# A Nanobody on a Helical Surface of a Type I Restriction Enzyme Endonuclease Domain-Containing Protein

The target is a bacterial type I restriction enzyme endonuclease domain-containing protein.

Target sequence: MLRRDRRYRFALPPVFACNNVRYRQEQILKEKAFYDILVRVRDNHSFPYAEEKCITLAKEIAKLVNDKAQYADWSTRDDIKSQLNMDLTVLLYRNGYPPEWDEEVFEKVMEQAENFKKNENE

Starting nanobody, the binder, numbered sequentially along the chain: QVQLQESGGGLVQAGGSLRLSCAASGNTSSIIWTGWYRQAPGKEREFVAGIYSSGSTEYADSVKGRFTISRDNAKNTVYLQMNSLKPEDTAVYYCAVITRLRGSRRLADQYWGQGTQVTVSS

The two are predicted to dock like this:
Amino acid sequence: MLRRDRRYRFALPPVFACNNVRYRQEQILKEKAFYDILVRVRDNHSFPYAEEKCITLAKEIAKLVNDKAQYADWSTRDDIKSQLNMDLTVLLYRNGYPPEWDEEVFEKVMEQAENFKKNENE
Amino acid sequence: QVQLQESGGGLVQAGGSLRLSCAASGNTSSIIWTGWYRQAPGKEREFVAGIYSSGSTEYADSVKGRFTISRDNAKNTVYLQMNSLKPEDTAVYYCAVITRLRGSRRLADQYWGQGTQVTVSS
Repeated sequence: MLRRDRRYRFALPPVFACNNVRYRQEQILKEKAFYDILVRVRDNHSFPYAEEKCITLAKEIAKLVNDKAQYADWSTRDDIKSQLNMDLTVLLYRNGYPPEWDEEVFEKVMEQAENFKKNENE
Repeated sequence: QVQLQESGGGLVQAGGSLRLSCAASGNTSSIIWTGWYRQAPGKEREFVAGIYSSGSTEYADSVKGRFTISRDNAKNTVYLQMNSLKPEDTAVYYCAVITRLRGSRRLADQYWGQGTQVTVSS
């Protein structure tokens, strides 16, 4: 009876639905993974943050991670991790994401980014 | 704690140039981002340009190609070079910094200067 509804969740950008070359599909999956992190942290801590902002912020996080992950040993380098932490903190703060959860977001982003690296370089 | 002092504002004819300065004092090693915002009368404050501690820069679309943000670490000063000024650039310009301190679960904090008036006459 009720699933109709009122839950107007923002659809993923059309790019997620398009026929993409394999590189493009991989970027879309990375953006979606970071989007899922932002939504889960938001919902677990019950604060408002718009869906379209989550999508935009997830794209920026993916770009930030790609810039830092271009080094083969990035995940074991404390200097690169520290820089990613500082840049992510700024990115979240400037986009109105509550700073109380920036460390939790960072930890999940790092875990996800390491997972992507394993899957890319088999 | 961080204190900010803006300078360099004034009256200039359209097409002219100004350089704004934001000098920081206090715990400047905690600064992870510095940026400029502006607010015209009757309008909301808007982002203009920002620089990360890494040196990466960001610009609002309305100022790309005309404004350049830079940093002099020896002077703890961030500059906004504004070229090809237009009457719509008239506003109070505010410097802002985002800080992050070491310690038990510290949150990001934001500090603002008092603003400097920029007036562009036609």

Every structure and every verdict on binding below is computed; none comes from an experiment.

## A108→K

Binding of the target by this binder after A108→K is predicted to improve. Position 108 lies in CDR3, at the margin of the interface: the alanine only grazes the target's Y93, and the longer, positively charged lysine does no more. The listed changes are elsewhere. The binder's L107 now packs on the target's V90, while its framework residue F47 no longer packs on R94. The added hydrophobic contact at L107 may contribute, but the lysine's own contacts do not explain the gain. K108 is carried forward, and this candidate becomes the reference.

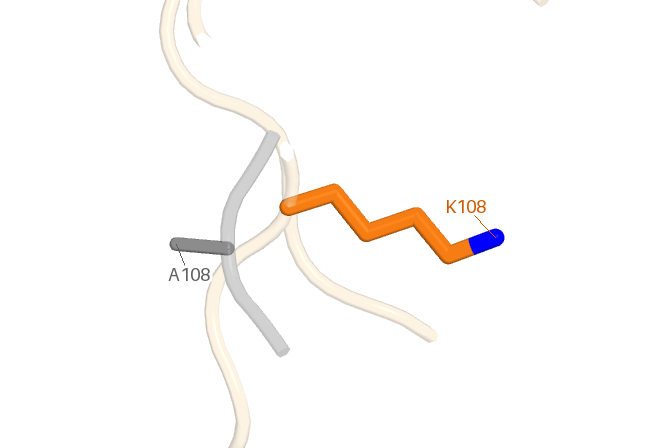
Close-up of A108→K, with the old side chain in gray and the new one in orange; the old binder is laid onto the new pose, and no target residue (blue elsewhere) is close enough to be drawn. In every panel, a dashed line is a polar contact in that particular model; some don't hold up in repeat predictions, and the text doesn't count them.

## Y52→N plus I98→V

Of the two, the reference and the Y52→N plus I98→V candidate, the better predicted binder of the target is the reference, by a wide margin. In the reference, the CDR2 residue Y52 packs on the target's L64, D87 and V90, and the CDR3 residue I98 packs on Y93 and R94. Asparagine is smaller and more polar than tyrosine, and valine is slightly shorter than isoleucine. The candidate's placement on the target is too uncertain for its contacts to be read. Lost hydrophobic surface at 52 is a plausible cause, but the two edits arrive together and cannot be separated. The reference stays.

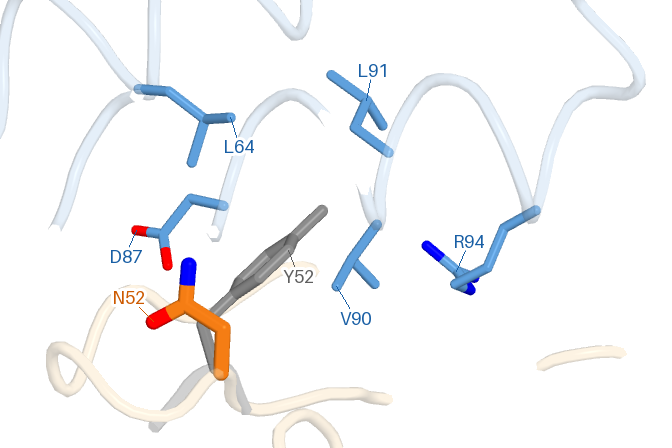
Close-up of Y52→N, with the candidate laid onto the reference's pose, near the target's L64, D87, V90, L91 and R94.

## I32→V

The predicted effect of I32→V on binding, judged against the reference, is a large improvement. Position 32 is in CDR1, where isoleucine packs on the target's M86 and V90. Valine, one carbon smaller and just as hydrophobic, packs on the same pair. The contact list therefore does not explain the size of the gain. A slightly smaller side chain may simply fit better here, though that is an inference. V32 joins K108 in the new reference.

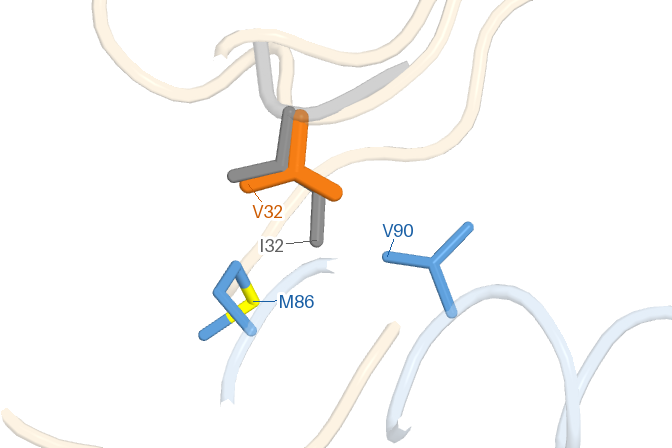
Close-up of I32→V beside the target's M86 and V90.

## Y52→M

Binding of the target by this binder after Y52→M is predicted to deteriorate greatly. The edit replaces the CDR2 tyrosine that rests on the target's L64, D87 and V90. Methionine is hydrophobic and fairly long, but flexible and without an aromatic ring. The model does not settle on a dependable arrangement for this candidate, so no replacement contacts can be named. The likely inference is that hydrophobic character alone does not replace the tyrosine. Y52 is retained.

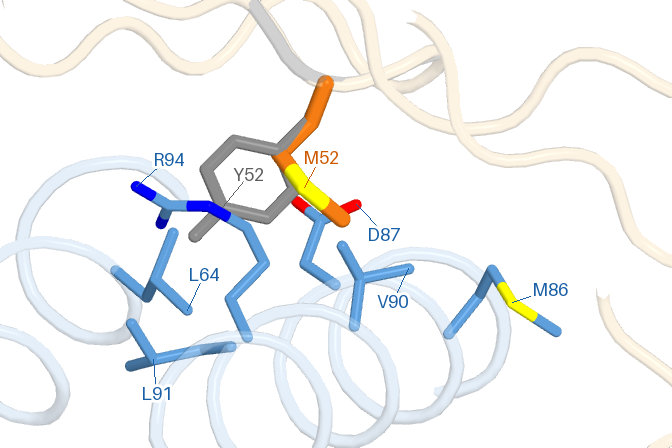
Close-up of Y52→M, with the candidate laid onto the reference's pose, near the target's L64, M86, D87, V90, L91 and R94.

## S56→N

Of the two, the reference and the S56→N candidate, the better predicted binder of the target is the reference. S56, also in CDR2, hydrogen-bonds to the target's D67 and K68. Asparagine is larger and still polar, but it exchanges those bonds for packing on L64 and a hydrogen bond to D87. Elsewhere, the binder's D109 gains a hydrogen bond to Y93, while its S54 loses one to K68. The lost polar links to K68 may outweigh the new contacts. The reference keeps S56.

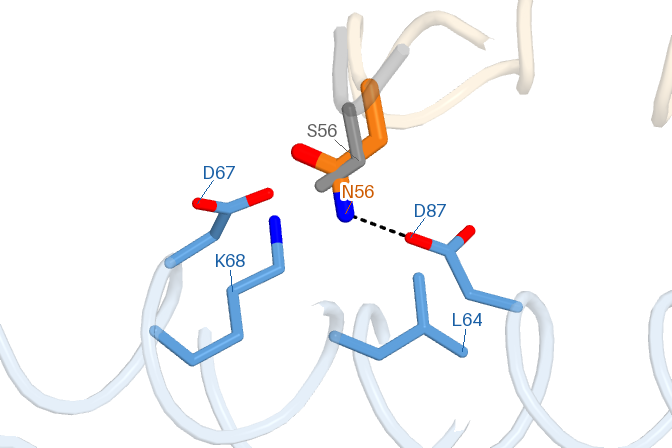
Close-up of S56→N beside the target's L64, D67, K68 and D87.

## Y52→T plus I98→L

The predicted effect of Y52→T plus I98→L on binding, judged against the reference, is a large reduction. Threonine is much smaller than the CDR2 tyrosine that covers the target's L64, D87 and V90. Leucine matches isoleucine in size but branches differently, at a CDR3 position that packs on Y93 and R94. The modelled complex is not reliable enough to show what either new residue touches. The loss of the large aromatic side chain is a reasonable suspect, but this pair cannot show whether leucine at 98 is harmful. Neither edit is kept.

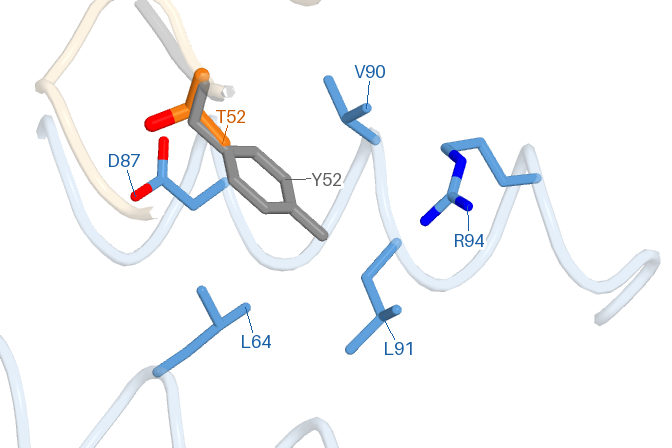
Close-up of Y52→T, with the candidate laid onto the reference's pose, near the target's L64, D87, V90, L91 and R94.

## I98→V plus D109→R

Binding of the target by this binder after I98→V plus D109→R is predicted to deteriorate greatly. Both positions are in CDR3. I98 packs on the target's Y93 and R94; V98 packs on V90 and Y93 instead, losing R94. At 109, neither the aspartate nor the arginine makes a lasting contact, although the edit reverses the charge.

The binder also shifts on the target. Its R105 loses a hydrogen bond to N85 and a salt bridge with E103, while K108 gains packing on T89. The binder's K64 moves away from the similarly charged K63, which should relieve some repulsion. The lost R105 links may account for part of the decline, but the edits' separate shares are unknown. The reference is unchanged.

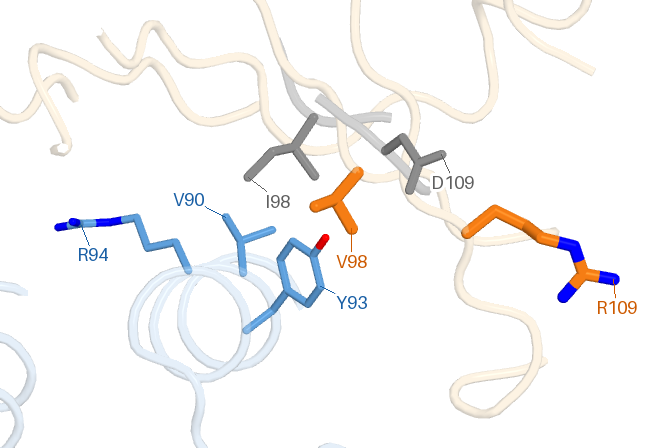
Close-up of I98→V plus D109→R, with the target's V90, Y93 and R94.

## S54→N

Of the two, the reference and the S54→N candidate, the better predicted binder of the target is the reference, by a wide margin. S54 is a small CDR2 residue that hydrogen-bonds to the target's K68 and D87 and packs on Q83. Asparagine keeps the polarity but adds bulk. No trustworthy placement emerges for the candidate, so the fate of those contacts is unclear. The extra size may be hard to accommodate at a position already in close contact with the target. S54 remains.

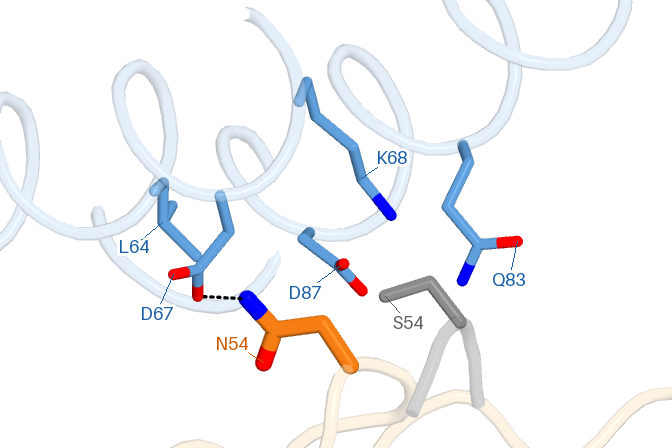
Close-up of S54→N beside the target's L64, D67, K68, Q83 and D87.

## Y52→E

The predicted effect of Y52→E on binding, judged against the reference, is a large reduction. The CDR2 tyrosine touches the target's hydrophobic L64 and V90 as well as the acidic D87. Glutamate removes the ring and introduces a negative charge. The model leaves the candidate's position on the target unresolved, but repulsion from D87 and poor compatibility with the hydrophobic neighbors are likely contributors. The tyrosine stays in the reference.

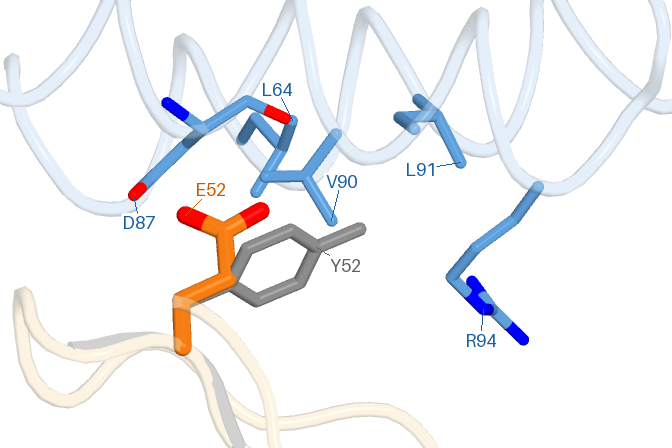
Close-up of Y52→E, with the candidate laid onto the reference's pose, near the target's L64, D87, V90, L91 and R94.

## V32→I plus Y52→F

Binding of the target by this binder after V32→I plus Y52→F is predicted to deteriorate greatly. In CDR1, I32 packs on the target's M86 and V90, just as V32 does. In CDR2, F52 retains the tyrosine's packing on L64, D87 and V90 and adds L91.

Other changes also look favorable: the binder's F47 packs on R94, the backbone of T57 hydrogen-bonds to K63, D109 hydrogen-bonds to Y93, and K64 is no longer close to the like-charged K63. The contacts therefore do not explain the decline. Phenylalanine lacks tyrosine's hydroxyl and isoleucine is bulkier than valine, but neither difference can be blamed on its own. V32 and Y52 are retained.

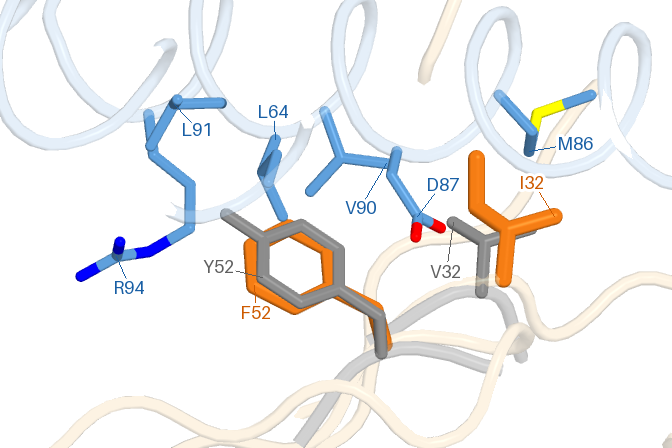
Close-up of V32→I plus Y52→F, with the target's L64, M86, D87, V90, L91 and R94.

## E58→R plus D109→G

Of the two, the reference and the E58→R plus D109→G candidate, the better predicted binder of the target is the reference, by a wide margin. E58, in CDR2, forms a salt bridge with the target's R94, although it also lies near the like-charged E60. Arginine reverses the charge. At 109 in CDR3, glycine replaces an aspartate with no stable target contact. The candidate's modelled pose is too doubtful to read, but losing the attraction to R94 and placing two positive charges near each other is a sensible partial explanation. Glycine's contribution remains unknown. The reference stands.

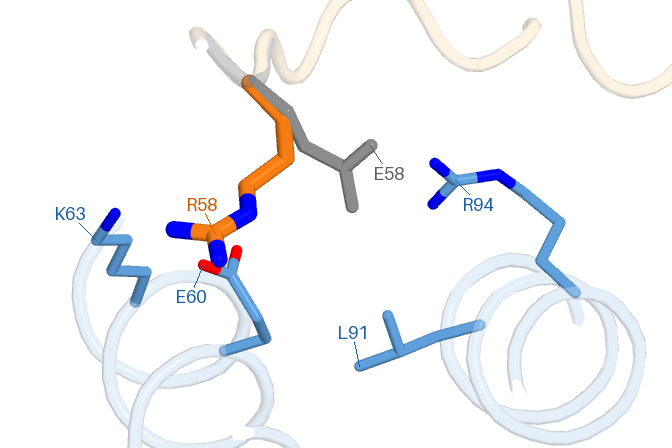
Close-up of E58→R, with the candidate laid onto the reference's pose, near the target's E60, K63, L91 and R94.

## L107→W

The predicted effect of L107→W on binding, judged against the reference, is a large reduction. The CDR3 leucine packs on the target's T89, V90 and Y93; the tryptophan makes no lasting contact with the target. The binder's R105 also loses its hydrogen bond to N85, while K64 no longer sits near the like-charged K63. Tryptophan is hydrophobic but much larger, so its bulk may prevent it from occupying leucine's place. L107 is kept.

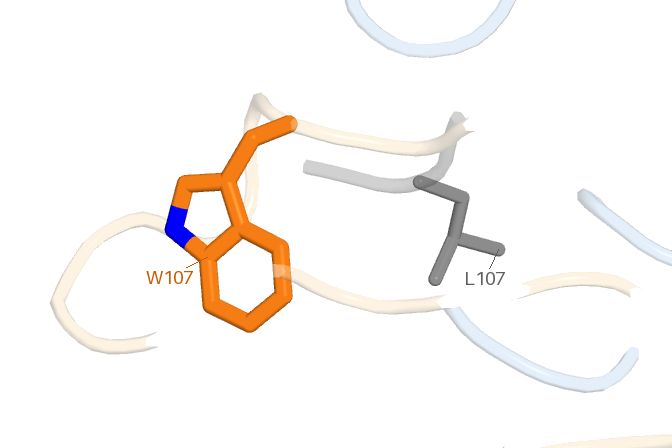
Close-up of L107→W, with the old binder laid onto the new pose and no target residue close enough to be drawn.

## Y52→W

Binding of the target by this binder after Y52→W is predicted to deteriorate greatly. Tryptophan preserves aromaticity at this CDR2 position but is larger than the tyrosine that packs on the target's L64, D87 and V90. The model gives no clear account of how the candidate sits, so its contacts cannot be compared. Excess size is a possible reason, suggesting that an aromatic ring is not sufficient by itself. The reference retains Y52.

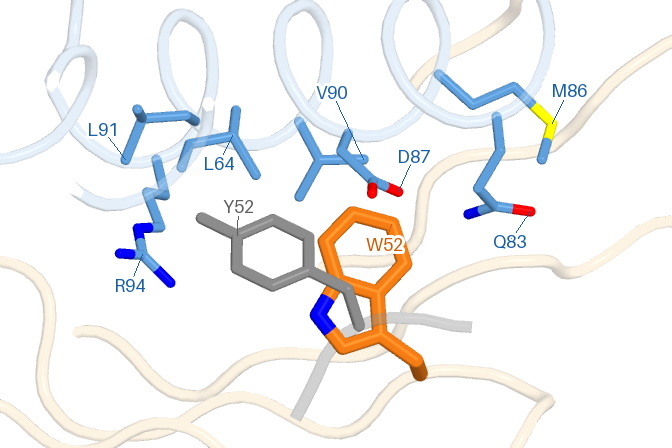
Close-up of Y52→W beside the target's L64, Q83, M86, D87, V90, L91 and R94.

## Y52→R plus L107→H

Of the two, the reference and the Y52→R plus L107→H candidate, the better predicted binder of the target is the reference, by a wide margin. Arginine puts a positive charge where the CDR2 tyrosine packs on the target's L64, D87 and V90. Histidine puts a more polar ring where the CDR3 leucine packs on T89, V90 and Y93. The resulting complex is not modelled with enough certainty to assign contacts. Reduced hydrophobic packing could explain the decline, despite arginine's possible attraction to D87, but the edits' effects cannot be divided. Both original residues remain.

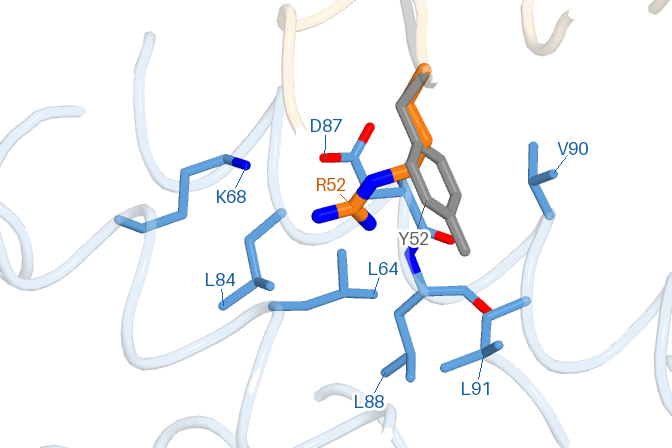
Close-up of Y52→R, with the candidate laid onto the reference's pose, near the target's L64, K68, L84, D87, L88, V90 and L91.

## Y52→V plus L107→F

The predicted effect of Y52→V plus L107→F on binding, judged against the reference, is a large reduction. Valine is hydrophobic but far smaller than the CDR2 tyrosine on the target's L64, D87 and V90. Phenylalanine is bulkier than the CDR3 leucine on T89, V90 and Y93. With the candidate's placement unsettled, its new contacts are unknown. A poorer match in size at either position is plausible, but this candidate cannot reveal which matters more. Neither edit enters the reference.

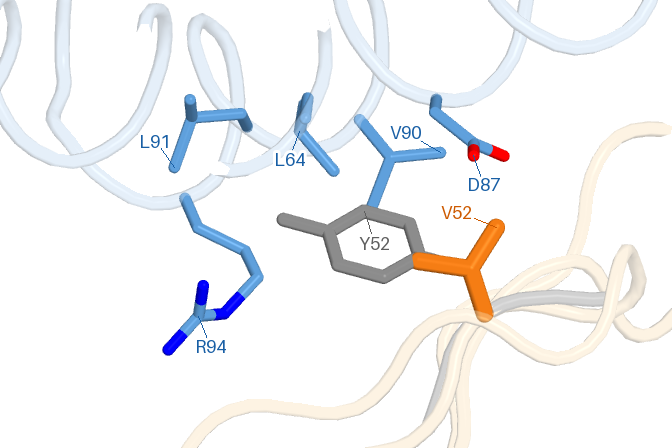
Close-up of Y52→V, with the candidate laid onto the reference's pose, near the target's L64, D87, V90, L91 and R94.

## Y52→K

Binding of the target by this binder after Y52→K is predicted to deteriorate greatly. Lysine is long and positively charged, so it could in principle attract the target's D87, but it lacks the tyrosine's ring for packing beside L64 and V90. No firm pose supports a new contact. The probable inference is that a possible charge attraction does not compensate for the lost aromatic surface. Y52 stays in CDR2.

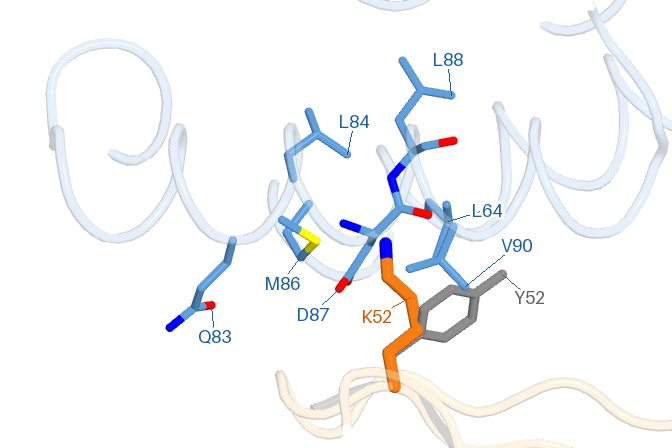
Close-up of Y52→K, with the candidate laid onto the reference's pose, near the target's L64, Q83, L84, M86, D87, L88 and V90.

## L107→E

Of the two, the reference and the L107→E candidate, the better predicted binder of the target is the reference, by a wide margin. The CDR3 leucine's packing on the target's T89, V90 and Y93 disappears, and glutamate finds no stable contact in its place. The binder's K64 also moves away from the like-charged K63, a change that does not rescue the prediction. A charged side chain is probably a poor substitute in this largely hydrophobic setting. L107 is retained.

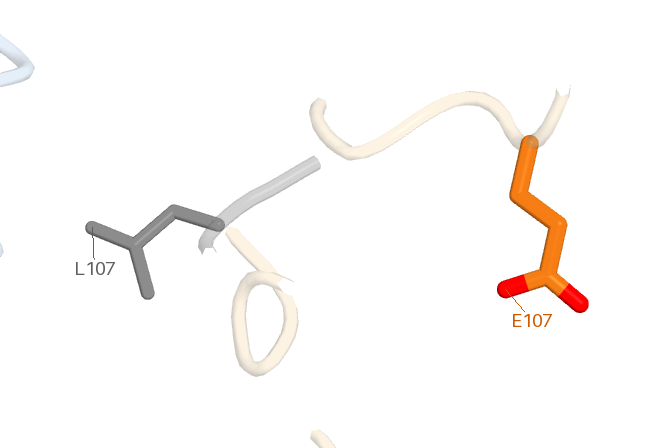
Close-up of L107→E, with the old binder laid onto the new pose and no target residue close enough to be drawn.

## S56→Y plus R105→I

The predicted effect of S56→Y plus R105→I on binding, judged against the reference, is an improvement. In CDR2, S56 gives up hydrogen bonds to the target's D67 and K68, while Y56 packs on K63, L64 and D67. In CDR3, R105 gives up hydrogen bonds to N85 and T89 and a salt bridge with E103; I105 packs on N85 and M86.

Elsewhere, the binder's F47 packs on R94 and Q110 hydrogen-bonds to Y93, while Y52 no longer packs on L64. Broader nonpolar packing may compensate for the lost polar links, but the edits are not tested separately. Both are carried forward.

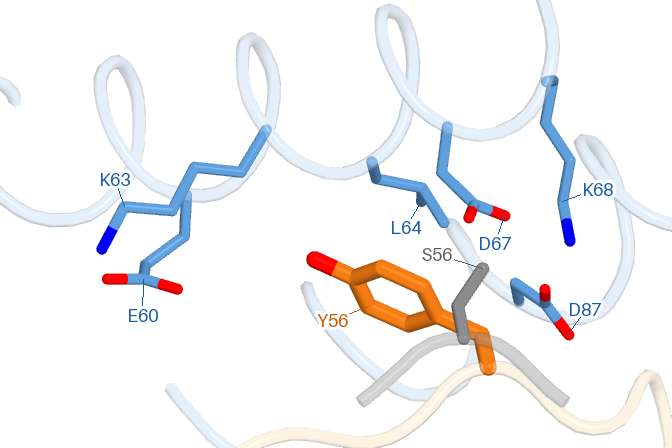
Close-up of S56→Y beside the target's E60, K63, L64, D67, K68 and D87.

## The overall best design

The last candidate is the overall best, combining A108→K, I32→V, S56→Y and R105→I. It is predicted to bind far better than the starting nanobody, and its modelled interface is confident.

Final nanobody sequence: QVQLQESGGGLVQAGGSLRLSCAASGNTSSIVWTGWYRQAPGKEREFVAGIYSSGYTEYADSVKGRFTISRDNAKNTVYLQMNSLKPEDTAVYYCAVITRLRGSIRLKDQYWGQGTQVTVSS

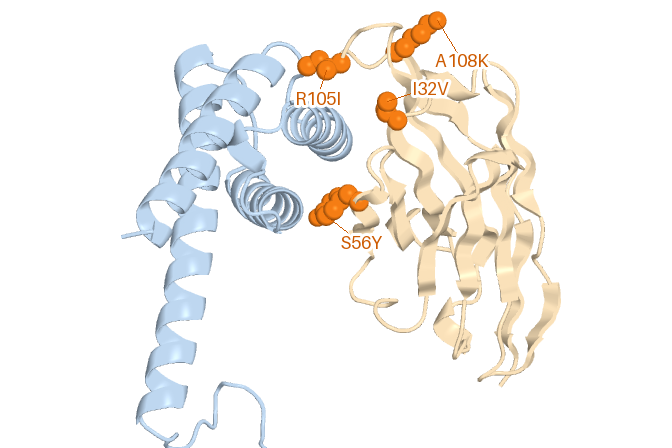
The whole final complex, with the target in pale blue, the binder in pale orange and the side chains that differ from the start as orange spheres.

## What this target wants from a binder

The predictions favor a binder that covers the target's helical surface with well-fitted hydrophobic side chains and places polar or charged groups selectively around them.

At binder position 52, keep tyrosine, which packs on the target's D87 and V90 in the final design. Methionine, glutamate, tryptophan and lysine each fare far worse alone, so hydrophobicity, charge or aromaticity by itself is not enough. Asparagine, threonine, phenylalanine, arginine and valine also appear in much weaker predicted binders, but always with another edit.

At 107, keep leucine against T89, V90 and Y93. Tryptophan and glutamate each lose that contact and fare far worse; histidine and phenylalanine are tested only alongside changes at 52. At 32, a compact hydrophobic residue suits M86 and V90, with valine predicted to be much better than isoleucine in the direct comparison.

Position 54 favors small, polar serine near Q83, K68 and D87; asparagine is predicted to be much worse. At 56, asparagine is worse than serine, whereas tyrosine succeeds together with isoleucine at 105. That pair favors packing on K63, L64, D67, N85 and M86, but does not establish either residue's separate value.

Keep E58 as a negative partner for R94, and I98 as a hydrophobic contact for Y93 and R94. The evidence against their replacements is less certain because every test includes another edit. W33 and F47 also contribute packing around R94, though neither is varied. Lysine at 108 is favored despite its slight contact, a reminder that the listed contacts do not explain every predicted gain.